# Reviewing a minibinder for a YdhG-like domain

The surface this binder covered on the YdhG-like domain-containing protein from the Terrabacteria group was a patch of strands and loops, rich in aromatic side chains and bordered by lysines. The 88-residue minibinder met it mainly through its second helix. All structures and binding effects here were predicted by computer, not measured at the bench.

Target sequence: MEVDDYISSYPGEIQEILQEVRRRIHEAVPGAGEKTSYRIPTFTLDGKYFVYMAAWKKHLSVYPVPAGMEQELAPYLAAKGTLRFMFDKPIPYELIAEVAKRLAGNRR

Starting binder: NKLKKLLKVIEKIMDKQEIVPVEVLLAYDVLYDFVEDIEEEEEEDEEEEEEIEEKYLKKAKIYLKAAKKNKKFKLSKEDIKILKKLLQ

This is the structural model for those sequences.
Amino acid sequence: MEVDDYISSYPGEIQEILQEVRRRIHEAVPGAGEKTSYRIPTFTLDGKYFVYMAAWKKHLSVYPVPAGMEQELAPYLAAKGTLRFMFDKPIPYELIAEVAKRLAGNRR
Amino acid sequence: NKLKKLLKVIEKIMDKQEIVPVEVLLAYDVLYDFVEDIEEEEEEDEEEEEEIEEKYLKKAKIYLKAAKKNKKFKLSKEDIKILKKLLQ
């Protein structure tokens, strides 16, 4: 398994979104690995988890929220520590990639 | 509704944390998903709503149980009492 099986369990539109986010994270963080933790996709660098993504019925969540991007992320803050992206609205893939880059950089 | 109350309680607990553990964030999203699901469909049958509620509660409990193992997750005595009542 794991991330492939997770993604394939969702409808085609959602699968496309999840695959693109996955691709953008790997592009933004060369050397990142992936696994599932808590039954959700988890990305790792140097053996440490740095970002999680989870699909819900109507939105994608990305955890955690990196420091230093408060203005850019404000429209997507759902709760303390959660970024929420509604599936029926444009997904900001470039912003999500930057989030992953920041979180991976904070690990180092 | 019991899970709507739990969602609000978890939200308040999250606001008190310096850093919210991922396990708590996942529990919050489970409960958020339940509330969105119920409000959108406008459940017609109380028995059916209770069955859906039980499924979401079980999922949220899994994440909250995992969150209790995270030493960075801090709960007051009041928060623990409220959570125990709502999670029964």

Binder V22, L25 and L26 lay against a patch formed by target Y38, I40, Y52 and Y63. Binder D29 hydrogen-bonded to target W56, H59, S61 and Y63, while acidic residues farther along the helix met target K57 and K58. The loop preceding that helix touched target K80. Each mutant was built from, and compared with, the best design so far.

## E18D, V20M and L26N

With E18D, V20M and L26N, the modelled interface deteriorated sharply, and the binder could not be placed reliably. L26 had rested on target Y38, I40 and Y63, and V20 on target K80. A polar asparagine probably suited leucine's hydrophobic site poorly, though its effect was not isolated.

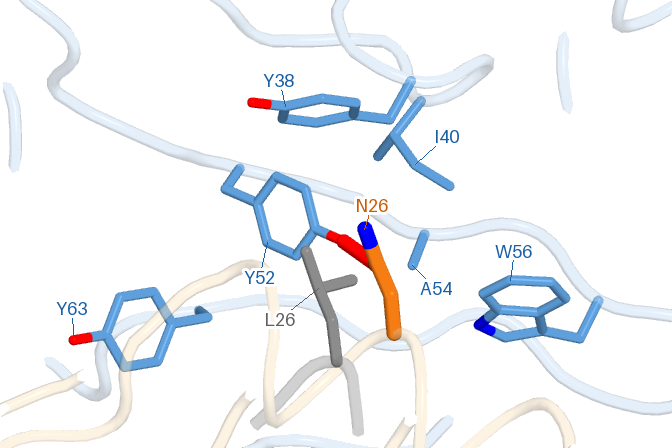
L26N near target Y38, I40 and Y63, with the old side chain gray, the new one orange and target residues blue. Only one of the repeated predictions is pictured each time, with dashes for its possible hydrogen bonds; the text follows the consensus of the predictions, so the two can differ.

## E18Y and L25Y

The E18Y and L25Y mutant underperformed in silico. Y25 kept leucine's contacts with target Y63 and G81, but Y18 found no stable partner and binder V20 lost target K80. The larger ring at position 25 may have crowded the neighbouring target loop.

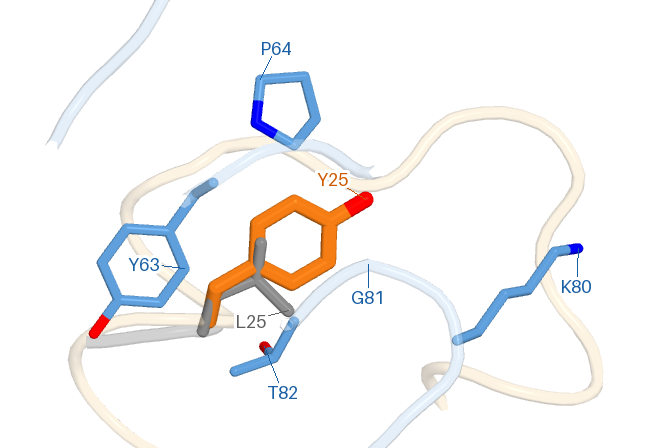
L25Y beside target Y63, K80 and G81.

## M14Q, D29I and E41W

Combining M14Q, D29I and E41W made the modelled interface deteriorate severely, leaving no dependable binding geometry. Isoleucine cannot supply the side-chain hydrogen bonds of D29, a likely cause, although tryptophan also removed the charge that had paired E41 with target K57.

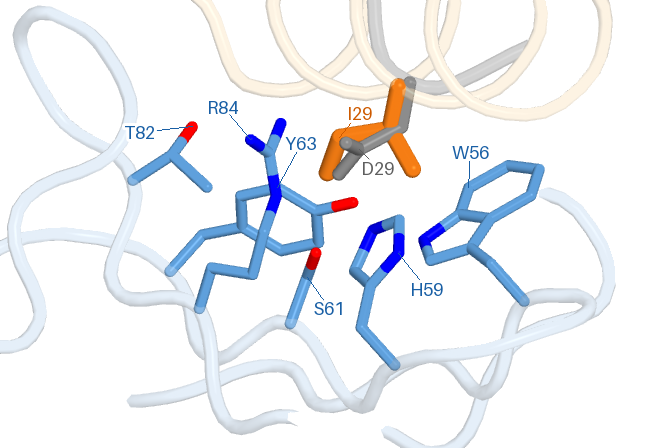
D29I, laid onto the earlier pose, among target W56, H59, S61 and Y63.

## V20A and D37T

V20A with D37T performed about the same in silico and was not kept. A20 only grazed target K80, and T37 still touched target K57 but without a salt bridge. Neither the valine's bulk nor that ion pair seemed essential.

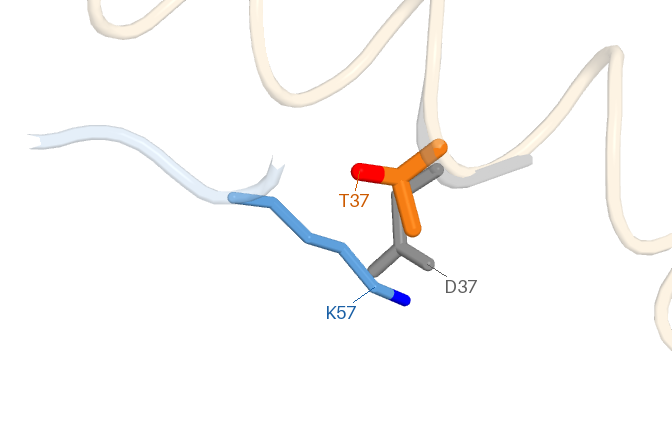
D37T next to target K57.

## D33M and E40Q

After D33M and E40Q, the modelled interface deteriorated. M33 stayed on target W56 but gave up aspartate's contacts with target K57, including a hydrogen bond to its backbone. Q40 replaced the salt bridge to target K58 with a hydrogen bond, and binder Y32 left target H59. This lysine-bearing loop appeared to prefer acidic partners.

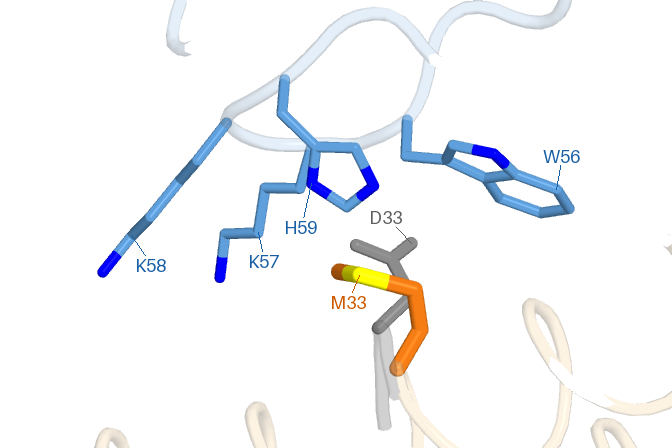
D33M with target W56, K57, K58 and H59.

## V22I and L25S

V22I and L25S improved the modelled interface greatly, and both were carried forward. I22 met the same target Y38, Y52 and Y63 with a larger hydrophobic side chain, while S25 kept target Y63 and released G81. Binder M14 gained contact with target A79, and Y28 a hydrogen bond to the backbone of target A78, although D29 lost its salt bridge to target R84. A smaller residue 25 may have let the helix settle better, but the two effects were not separated.

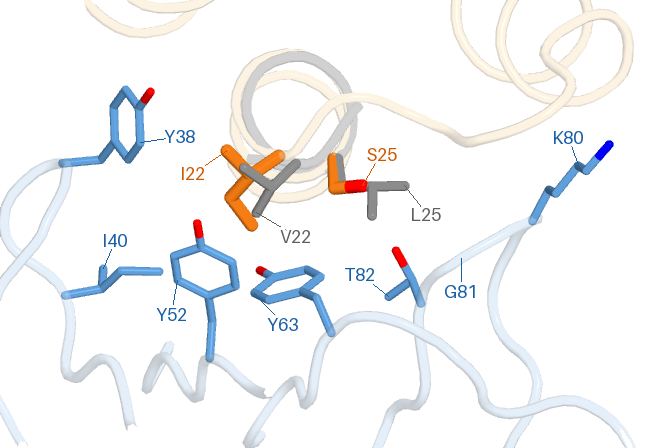
V22I and L25S among target Y38, Y52, Y63 and G81.

## E18K, D45S and Y63F

The mutant with binder substitutions E18K, D45S and Y63F heavily underperformed the new best design in silico. Positions 18 and 45 had little or no target contact, whereas binder Y63 had hydrogen-bonded to the backbone of target Y38. Phenylalanine, lacking the hydroxyl, made no lasting contact. The bonds from Y28 to target A78 and D29 to target H59 also disappeared. Both the missing hydroxyl and a positive charge near target K80 were plausible causes.

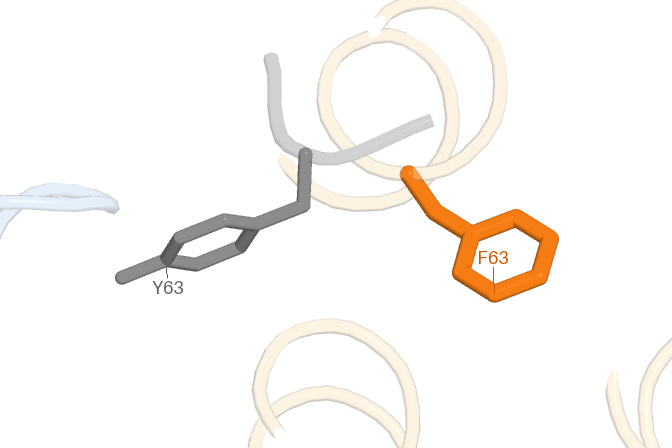
Binder Y63F, with the old binder laid onto the new pose and no target residue near enough to draw.

## Y28F and D29I

Y28F and D29I caused a large deterioration of the modelled interface, with no trustworthy placement. Together they removed the groups that bonded to the target's A78 backbone and to its W56, H59, S61 and Y63. Hydrophobic surface apparently could not replace those directional bonds.

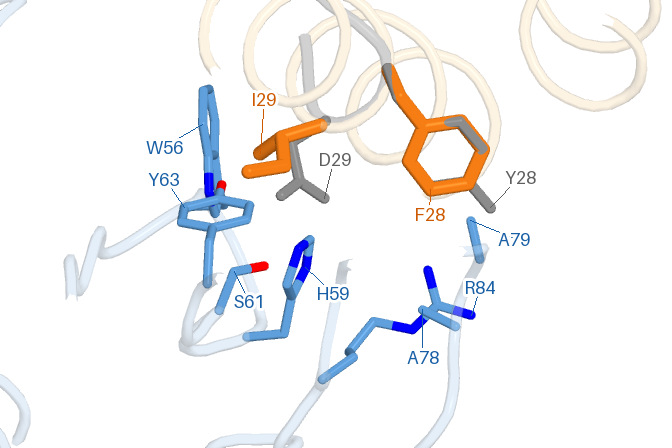
Y28F and D29I, laid onto the earlier pose, near target W56, H59, S61, Y63 and A78.

## M14K and V20E

M14K with V20E underperformed by a wide margin in silico, and its position on the target became uncertain. M14 had lain against target A79 and K80, and V20 against K80. Those contacts probably relied on nonpolar carbons, so even a glutamate near the lysine was no assured benefit, and K14 may have been repelled.

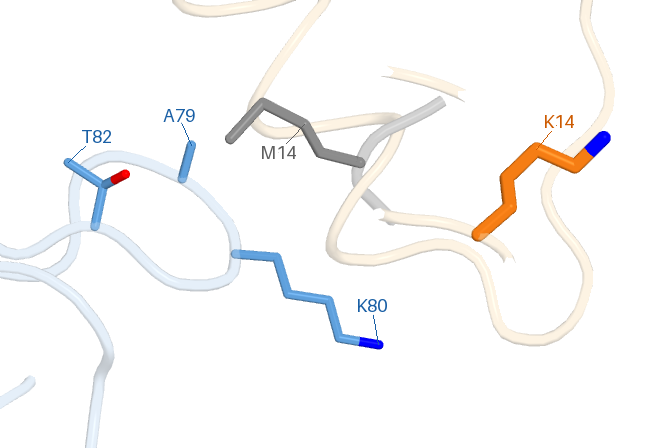
M14K, laid onto the earlier pose, beside target A79, K80 and T82.

## M14L and V20T

The modelled interface also deteriorated steeply with M14L and V20T, again without a reliable pose. Since alanine had been tolerated at position 20 in the starting design, branched leucine may have failed to match methionine's flexible reach. A penalty from threonine's polarity remained possible.

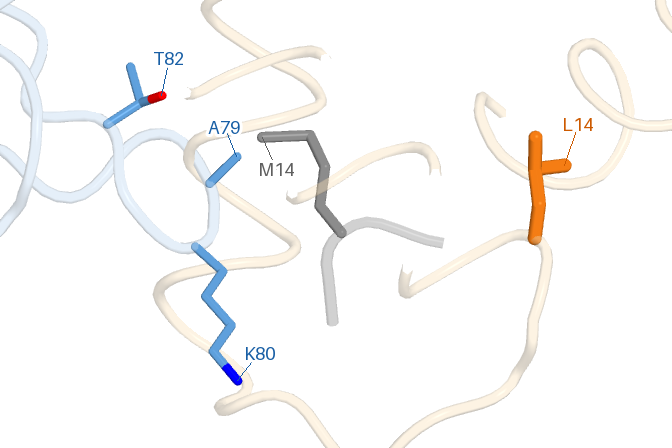
M14L, laid onto the earlier pose, near target A79, K80 and T82.

## E11S and Q17F

E11S paired with Q17F underperformed in silico. Residue 17 kept its hydrogen bond to target K80, which used the binder's backbone. S11 lost a marginal contact with target A78, and Y28 lost its bond there. New hydrogen bonds from binder D15 to target K80 and Y32 to target R84 apparently did not compensate.

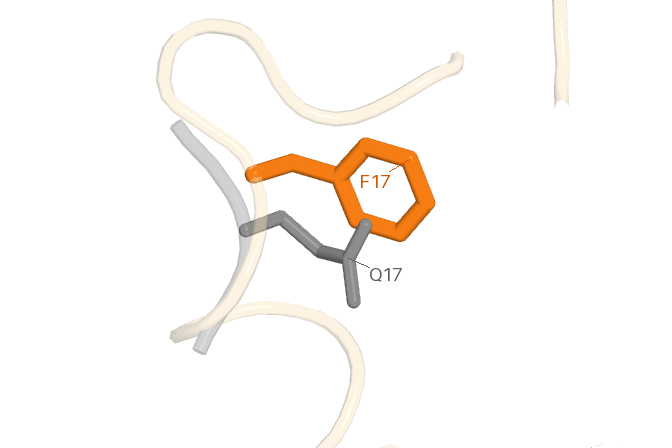
Q17F, with no target residue close enough to draw.

## E18N and E23M

E18N and E23M left the modelled interface about as good as before and were not adopted. N18 still skimmed target K80. M23 leaned on target Y38 without glutamate's hydrogen bond, and L26 lost contact with that ring, suggesting that these interactions were dispensable or offset.

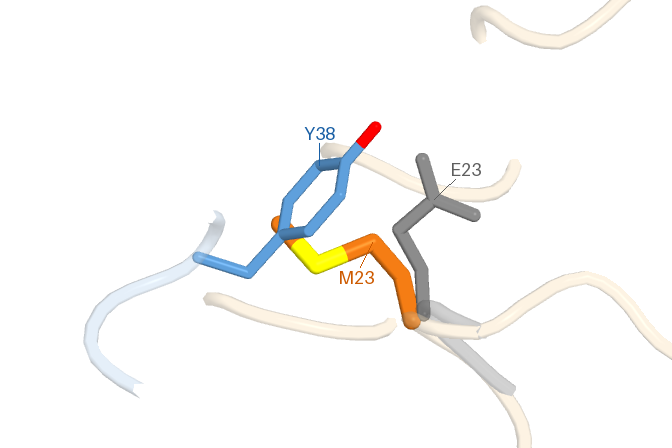
E23M against target Y38.

## Y32I and E36P

Under Y32I and E36P, the modelled interface deteriorated badly. Isoleucine scarcely reached target H59 and R84, where the tyrosine had rested, and P36 had no stable contact. Proline, lacking a backbone NH, may also have disturbed the second helix. Gains elsewhere, including a bond from binder Y56 to target K57, did not rescue the mutant.

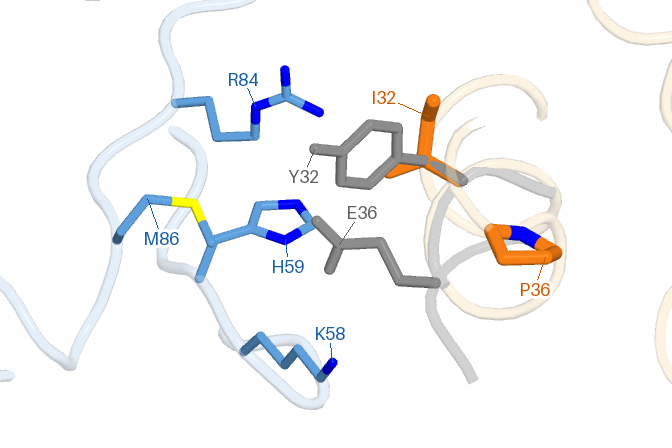
Y32I and E36P near target K58, H59, R84 and M86.

## S25V and D29Y

S25V and D29Y drastically underperformed in silico, and the binder adopted a different pose. V25 touched target I40, Y52 and Y63, while Y29 bonded to target S37, T42 and the I40 backbone. Tyrosine was probably too large for aspartate's polar site, and its new contacts did not amount to a better interface.

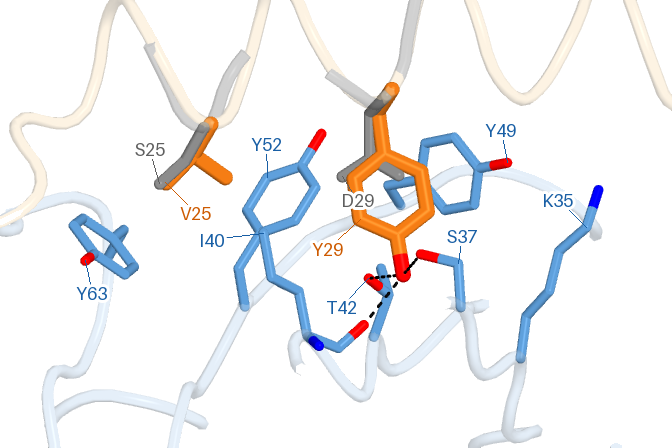
S25V and D29Y, with the old binder laid onto the new pose, among target S37, I40, T42, Y52 and Y63.

## I22F and V30A

The modelled interface deteriorated with I22F and V30A. F22 added target I40 to isoleucine's partners, and A30 still touched target W56, so the contacts did not explain the result. An oversized ring or thinner coverage of the tryptophan could have contributed.

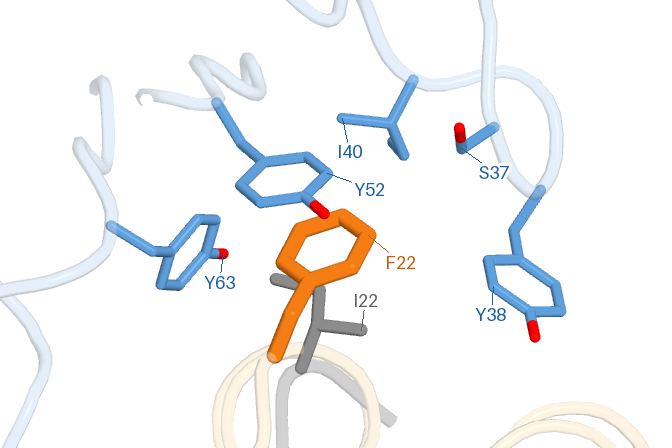
I22F amid target Y38, I40, Y52 and Y63.

## D33Y and E40K

The D33Y and E40K mutant strongly underperformed in silico. Y33 touched target W56 and K57 but lost the bond to the K57 backbone, and K40 could not form the salt bridge to target K58. Binder I22, Y28 and D29 also lost contacts, though D29 regained others. The result again suggested that this basic loop favored acids.

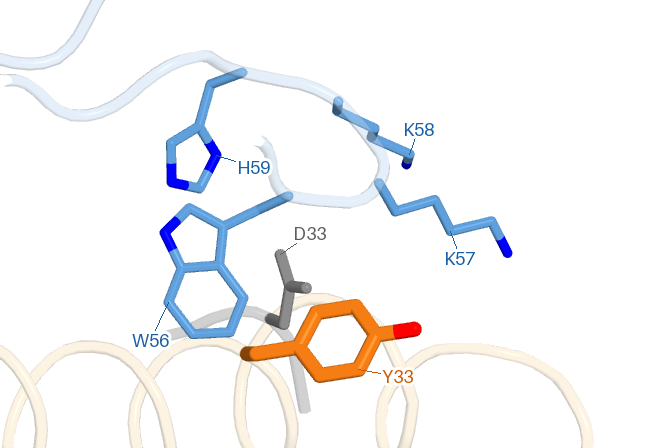
D33Y beside target W56, K57, K58 and H59.

## F34Y, E36I and D37E

With F34Y, E36I and D37E, the mutant outperformed the best design so far in silico, and all three were kept. I36 settled against target K57 and K58, where glutamate had made only glancing contact nearby. E37 preserved the salt bridge to target K57, and residue 34 still had no steady partner. Covering the lysines' aliphatic stems was a plausible gain, though no substitution was tested alone.

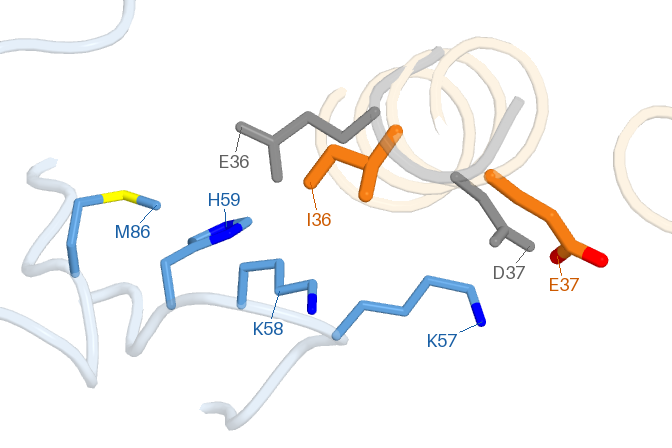
E36I and D37E near target K57, K58, H59 and M86.

## The design with V22I, L25S, F34Y, E36I and D37E

The best design overall carried these five substitutions. It far outperformed the starting binder in silico, and its interface was predicted with confidence.

Final binder: NKLKKLLKVIEKIMDKQEIVPIEVSLAYDVLYDYVIEIEEEEEEDEEEEEEIEEKYLKKAKIYLKAAKKNKKFKLSKEDIKILKKLLQ

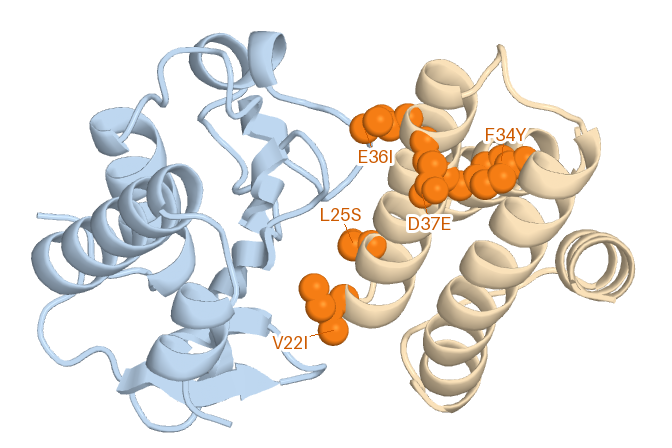
The final complex, with the target pale blue, the binder pale orange and side chains that differ from the start as orange spheres.

## What the predictions favored

The predictions favored a helix anchored by binder D29, bonded to target W56, H59, S61 and Y63. Against the target's aromatic patch, they preferred aliphatic I22 and L26 beside a small S25. Binder M14 and Y28 suited the target's A78 to K80 loop, and binder Y32 covered target H59 and R84. At target K57 and K58, the favored arrangement combined acidic D33 and E40 with hydrophobic I36, while binder positions 23 and 37 appeared more tolerant.

Because substitutions always came in groups, individual preferences remained inferences. The predictions disfavored mutants that replaced binder D29 or M14, put aromatic rings at 22 or 25, made 26 polar, removed the acids at 33 and 40, stripped the hydroxyl from binder Y28 or Y63, or placed proline in the interface helix.